Biochemist: The target is a pyridoxamine 5'-phosphate oxidase N-terminal domain-containing protein from Agarivorans.

Its sequence is: MIDKKARLASRLGPEIAEFVASKQSILIASLGEDEFPHSSYSPFICYQGAFYILISDISKHADYLRAHNKAAVMLIDDEADTKQIYARKRLSYDVVAKQVDDEPREKVIDLLEQRHGEIVGNLRQLADFSLFALEPIKGRYVKGFGQAFDIKGLDDVDFVHLKEGHKKRA

Our 83-residue minibinder starts as: GKSYSSLSEKERRSIARKLAIGDDGSFAEALMLIRKYFKKLKENGEDIEKSKEELLEYFRKALRKYLPEKDVERIISKLRKVR

Predicted structure:
């Protein structure tokens, strides 16, 4: 039981990390106006167990994350890379957003610039772009039909619930 | 009349369009152009506050064509803080 869970974590942890590393942008669902969710996206980087985004202070999703710090995020494979559209590979988390004005701001923006290039160097010079940490609470990793895993954490993935595939009855 | 603005009408419309699109990339482009204009005003010893308010009034009028009044005023309020 413990041994089986540890073996699963040792396989899926690196796989999830590789999946995250393969993505450049993250989809964001924030609490919007009039009780409607707001969907948006941003380029991102992972650092010490959280996602980080550098976004315009003028944008709606910056206002929403400041007003209501609970959000959801999703990383998902491109449709072009998806063989079966109903089994699209994806990773989602409930997150808590926090604006970062101090440590580790400069380190994270350096990493963002390394990842996404000179555009980040231009954005960091604008006083009207803000860095947000999106801290994972709980998540779900889907890699195919019947391969869905409830998880916690980003760097040290712990499994809350394991689901195996279903056998089709004859 | 006498222009302290280095922004043409075509440029102002382009910036207003970017502000109306409202994604981070479009805001970045708009802000870089606005800051370049302010830098030029500073270099020429011009009254930045007057020129800034005139530009903001232009954007307020232009954005009303695309956005609800609440969103227009939100954008203008934030742009007023740009140096």
């Amino acid at each position: 039981m413990i041994d089986k869970k540890a073996r699963l974590a040792s396989r899926l942890g690196p796989e999830i990390a590789e999946f995250v590393a393969s993505k450049q942008s993250i989809l964001i669902a924030s609490l919007g106006e009039d009780e409607f969710p707001h969907s948006s996206y941003s380029p991102f980087i992972c650092y010490q167990g959280a996602f980080y985004i550098l976004i315009s202070d003028i944008s709606k999703h910056a206002d929403y994350l400041r007003a209501h710090n609970k959000a959801a995020v999703m990383l998902i494979d491109d449709e072009a890379d998806t063989k079966q559209i109903y089994a699209r590979k994806r990773l989602s988390y409930d997150v808590v957003a926090k604006q970062v004005d101090d440590e580790p701001r400069e380190k994270v923006i350096d990493l963002l610039e390394q990842r996404h290039g000179e555009i980040v160097g231009n954005l960091r010079q604008l006083a009207d772009f803000s860095l947000f940490a999106l801290e994972p609470i709980k998540g779900r990793y889907v890699k195919g039909f019947g391969q869905a895993f409830d998880i916690k954490g980003l760097d040290d993935v712990d499994f809350v619930h394991l689901k195996e595939g279903h056998k089709k009855r004859a | 009349g006498k222009s302290y603005s280095s922004l043409s009408e075509k440029e102002r419309r382009s910036i207003a369009r970017k502000l109306a699109i409202g994604d981070d990339g479009s805001f970045a482009e708009a802000l870089m152009l606005i800051r370049k204009y302010f830098k030029k005003l500073k270099e020429n010893g011009e009254d930045i506050e007057k020129s800034k308010e005139e530009l903001l009034e232009y954007f307020r009028k232009a954005l009303r064509k695309y956005l609800p009044e609440k969103d227009v005023e939100r954008i203008i309020s934030k742009l007023r803080k740009v140096r």

Where does it sit?

Structural biologist: Mainly against target residues Ile55 to Asp63 and Asn122 to Phe129, using its second and fourth helices. Every structure and outcome here comes from computation, with nothing measured at the bench.

Biochemist: The first candidate has arginine in place of Ala28 and glutamate in place of Arg35, both in the binder's second helix. How does it fare?

Structural biologist: It comes out far behind in the prediction, with no reliable placement. Ala28 originally rests against target Phe129, while Arg35 touches Leu126 and forms a salt bridge with Asp128. Crowding or charge repulsion could be responsible. The starting sequence remains the working design.

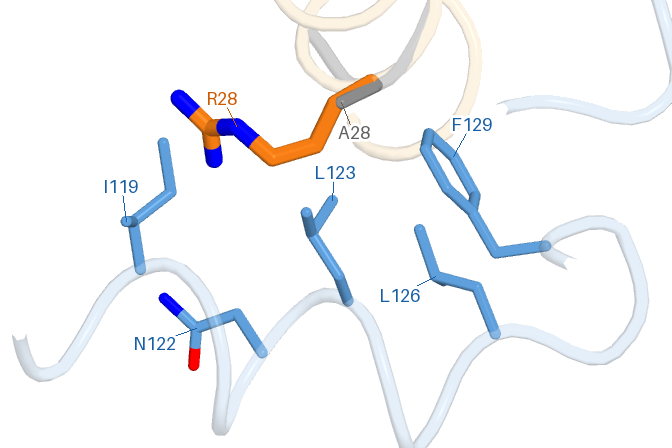
Arginine in place of Ala28 near target Leu123, Leu126 and Phe129, with the old side chain gray, the new orange and the target blue. These views use one predicted model apiece and draw its polar contacts as dashes; a bond that most other predictions lack is treated as absent in the text.

Biochemist: And arginine in place of Lys70, in the fourth helix?

Structural biologist: That is predicted to be harmless, but is not kept. Lysine grazes target Glu33, whereas arginine forms salt bridges with Glu33 and Asp34. The added pairing brings no evident benefit.

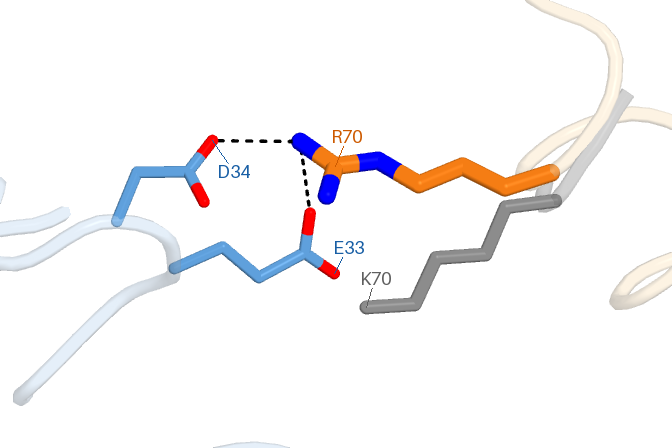
Arginine in place of Lys70, beside target Glu33 and Asp34.

Biochemist: What about valine in place of Ala28?

Structural biologist: It is far less likely to bind, by the model, and is dropped. Alanine's contact with target Phe129 gives way to an uncertain placement of the whole binder, suggesting too little room for a branched side chain.

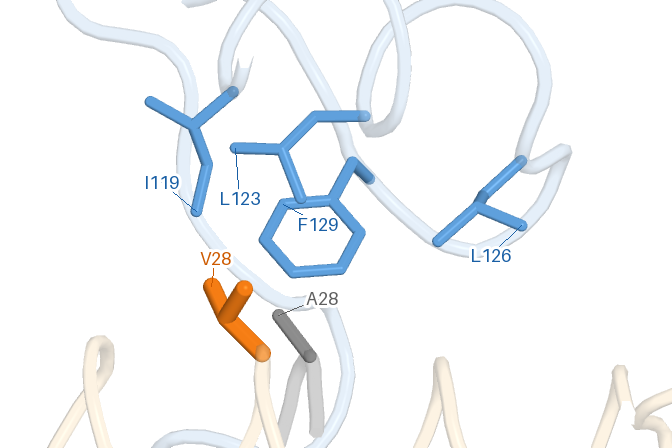
Valine in place of Ala28, near target Leu123, Leu126 and Phe129.

Biochemist: Glutamate in place of Asp24, with glycine in place of Met32, both in the second helix?

Structural biologist: The pair is predicted to be very harmful, leaving no dependable complex. Asp24 lies against target Ile55 and hydrogen-bonds to Ser59, His61 and the Ser56 backbone; Met32 only brushes Asn122 and Leu126. A longer acid may misalign those bonds, or glycine may loosen the helix.

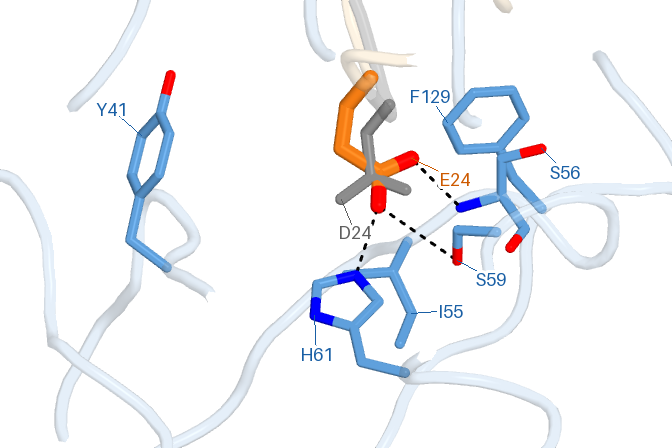
Glutamate in place of Asp24, near target Ile55, Ser56, Ser59 and His61.

Biochemist: In that same helix, leucine in place of Phe27 and tyrosine in place of Arg35?

Structural biologist: This candidate comes out far ahead in the prediction and becomes the working design. Leucine keeps phenylalanine's contacts with target Ser56, Ile58 and Ser59. Tyrosine still meets target Leu126, trading the Asp128 salt bridge for a hydrogen bond, and binder Met32 settles against Asn122. The fit may be snugger, but neither mutation can be credited alone.

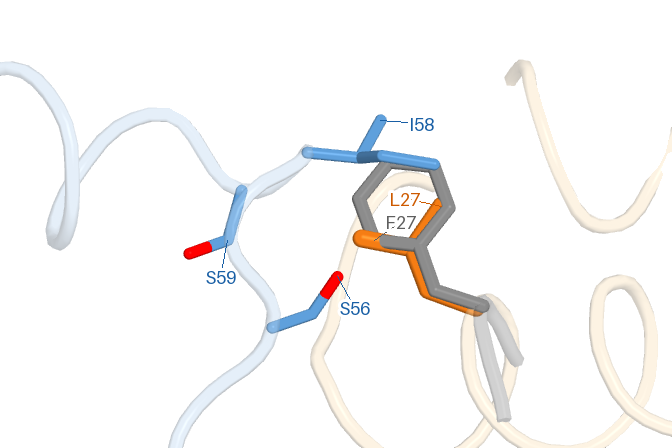
Leucine in place of Phe27, beside target Ser56, Ile58 and Ser59.

Biochemist: What does valine in place of Leu33 do nearby?

Structural biologist: It is predicted to be harmful, so leucine stays. Neither residue holds a contact with the target, so the interface offers no explanation. Valine's lower preference for helices might matter.

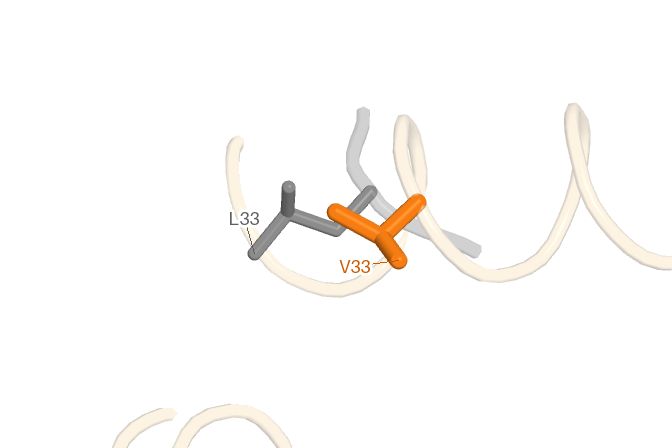
Valine in place of Leu33, with no target residue close enough to show.

Biochemist: And methionine in place of Leu31, also in the second helix?

Structural biologist: That is more likely to bind, by the model, and joins the working design. Leucine at this stage touches target Ile58; methionine reaches Asp128 too, although binder Leu79 loses its Ile58 contact. A longer, flexible chain perhaps spans the target's loops better.

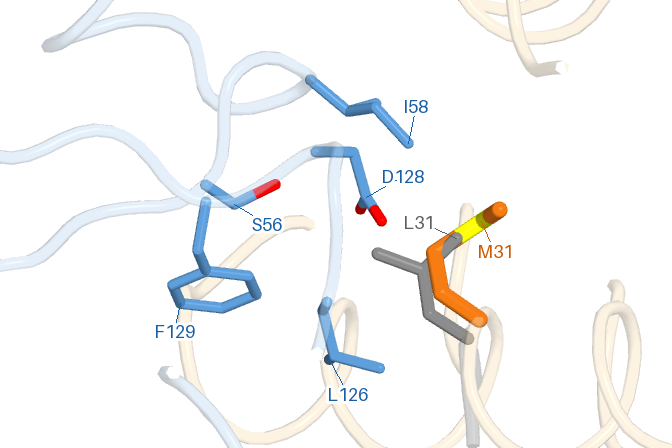
Methionine in place of Leu31, near target Ile58 and Asp128.

Biochemist: Tyrosine in place of Asp71, in the fourth helix?

Structural biologist: It falls far behind in the prediction. Aspartate forms a salt bridge with target Lys60 despite sitting near the like-charged Glu33. Tyrosine touches both and hydrogen-bonds to Glu33, but that apparently cannot make up for the lost charge or added bulk.

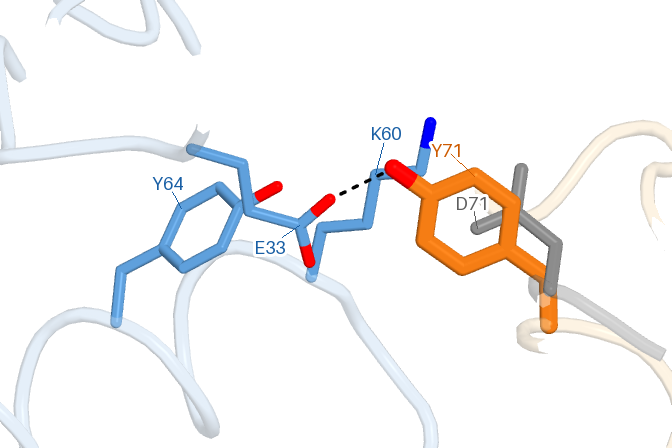
Tyrosine in place of Asp71, near target Glu33, Lys60 and Tyr64.

Biochemist: Suppose that mutation comes with tyrosine in place of Asp24 and asparagine in place of Tyr35?

Structural biologist: The combination is much less likely to bind, by the model, and its position is unresolved. It replaces the side chains engaging target Lys60, Ser56, His61, Leu126 and Asp128, so the blame cannot be apportioned.

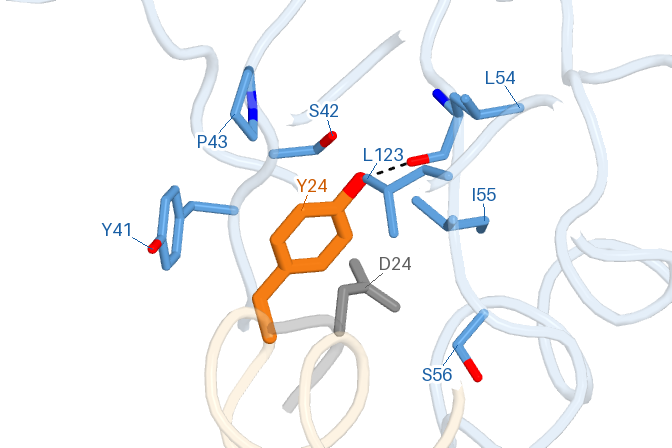
Tyrosine in place of Asp24, near target Tyr41, Ile55 and Ser56.

Biochemist: How about glutamine in place of Asp24 and leucine in place of Tyr35?

Structural biologist: These are predicted to be very harmful, with no trustworthy arrangement to inspect. Glutamine is longer and uncharged, which may upset the bonds to target Ser56 and His61, while leucine's side chain cannot hydrogen-bond to Asp128.

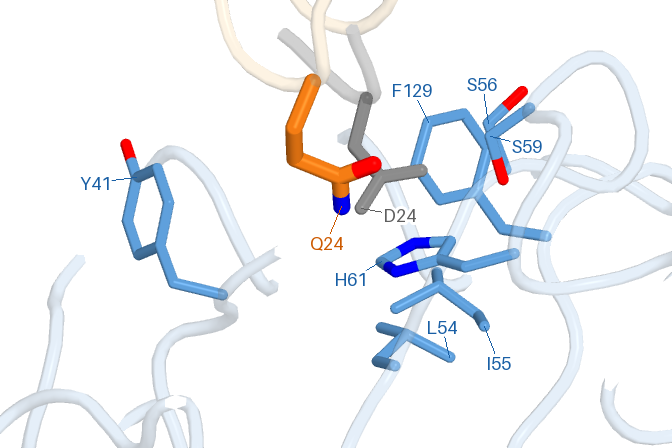
Glutamine in place of Asp24, near target Ile55, Ser56 and His61.

Biochemist: Glycine in place of Ala28, plus glutamate in place of Asp71?

Structural biologist: They come out about level in the prediction and are not adopted. Glycine only skims target Leu123, Leu126 and Phe129. Glutamate stays near Glu33 and touches Lys60 without the salt bridge, so that particular bond seems dispensable here.

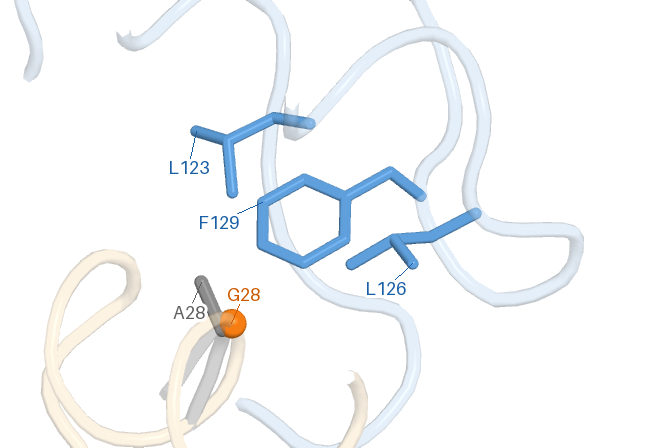
Glycine in place of Ala28, near target Leu123, Leu126 and Phe129.

Biochemist: What of histidine in place of Leu27, leucine in place of Tyr35 and, in the fourth helix, asparagine in place of Arg74?

Structural biologist: The prediction puts this candidate far behind. Histidine gains hydrogen bonds to target Ser56 and Asp128, but Leu35 retains only Leu126, and Asn74 gives up arginine's Asp63 salt bridge and Ile58 backbone bond. Binder Asp24 also loses Phe129, and Met31 loses Ile58. Those losses plausibly outweigh the gains.

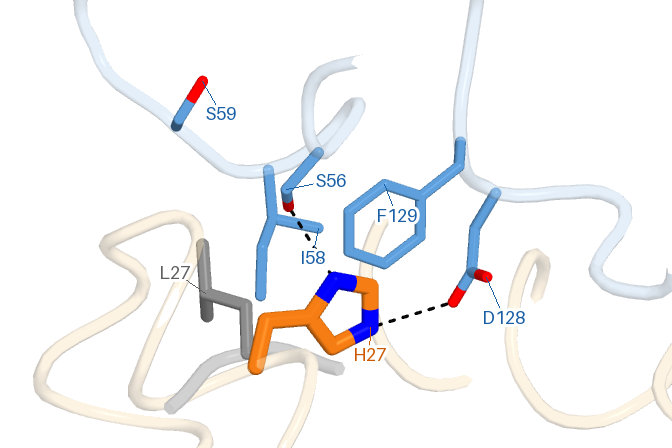
Histidine in place of Leu27, near target Ser56, Ile58, Asp128 and Phe129.

Biochemist: In the third helix, lysine in place of Ser51 and phenylalanine in place of Tyr58?

Structural biologist: Together they are predicted to be harmless, though the working design stays unchanged. Neither position engages the target before or after. Binder Asp24 slips away from target Phe129 at no apparent cost.

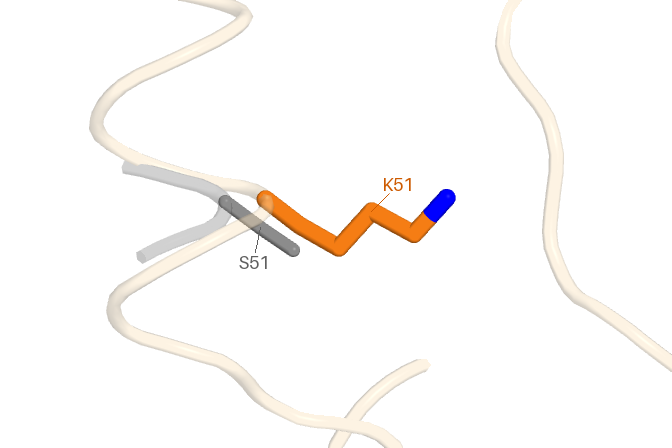
Lysine in place of Ser51, with no target residue near enough to draw.

Biochemist: Arginine in place of Leu27, with methionine in place of Asp71?

Structural biologist: Binding becomes far less likely, by the model, which finds no convincing placement. Arginine may be too long or too charged for leucine's spot against target Ile58, and methionine removes the negative charge beside Lys60.

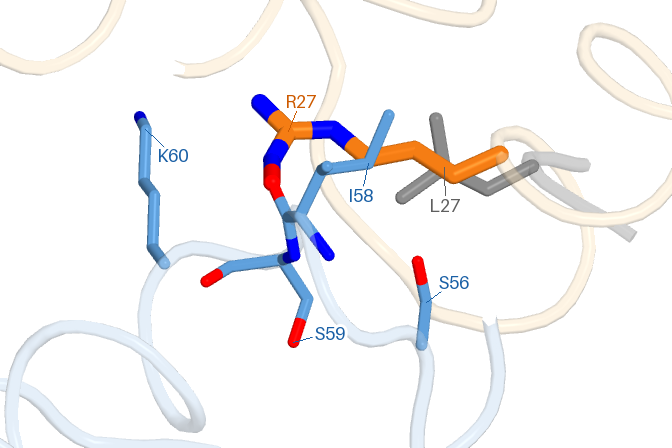
Arginine in place of Leu27, near target Ser56, Ile58, Ser59 and Lys60.

Biochemist: And asparagine in place of Lys18 in the first helix, glycine in place of Ala28, and lysine in place of Ser77 in the fourth?

Structural biologist: The set is predicted to be helpful and is carried forward. Positions 18 and 77 have no lasting target contact either way, and glycine again lightens the contact with target Phe129. Binder Lys78 is no longer close to target Arg66, possibly easing repulsion, but the contacts single out no mutation.

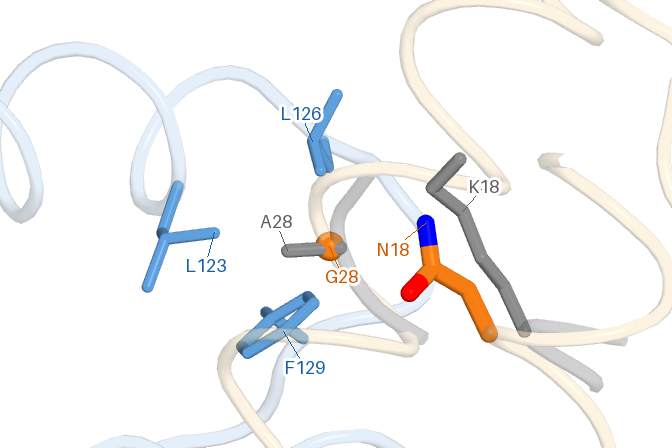
Glycine in place of Ala28 and asparagine in place of Lys18, with target Leu123, Leu126 and Phe129.

Biochemist: Which design is best overall?

Structural biologist: That one, far ahead of the start in the prediction, with a confidently modelled interface. It carries Asn18, Leu27, Gly28, Met31, Tyr35 and Lys77.

Its sequence is: GKSYSSLSEKERRSIARNLAIGDDGSLGEAMMLIYKYFKKLKENGEDIEKSKEELLEYFRKALRKYLPEKDVERIIKKLRKVR

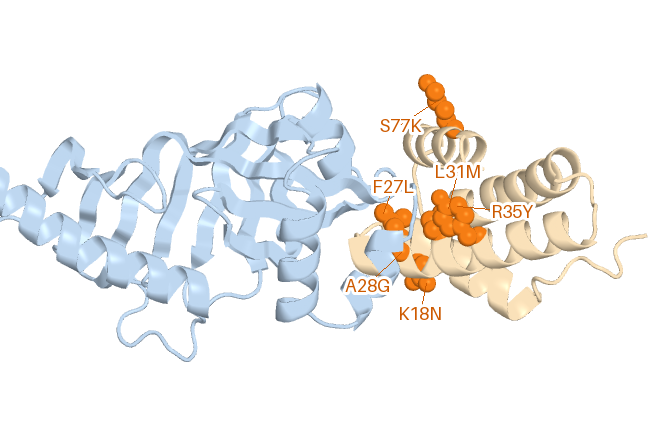
The final complex, with the target pale blue, the binder pale orange and side chains that differ from the start as orange spheres.

Biochemist: So what does this target want from a binder?

Structural biologist: On the second helix, the predictions favor Asp24 bonding to target His61 and the Ser56 backbone, nonpolar Leu27 and Met31 against Ile58, Met32 against Asn122 and Leu126, and Tyr35 spanning Leu126 and Asp128. Position 28, facing target Phe129, suits alanine or glycine.

On the fourth helix, they favor an acid at 71 beside target Lys60, and the best design keeps Lys70 paired with Glu33, and Arg74 and Lys78 with Asp63.

They argue against bulk at 28, valine at 33 and tyrosine at 71. Replacing Asp24, Tyr35 or Arg74, or putting histidine or arginine at 27, also looks risky, though that evidence comes only from combined mutations.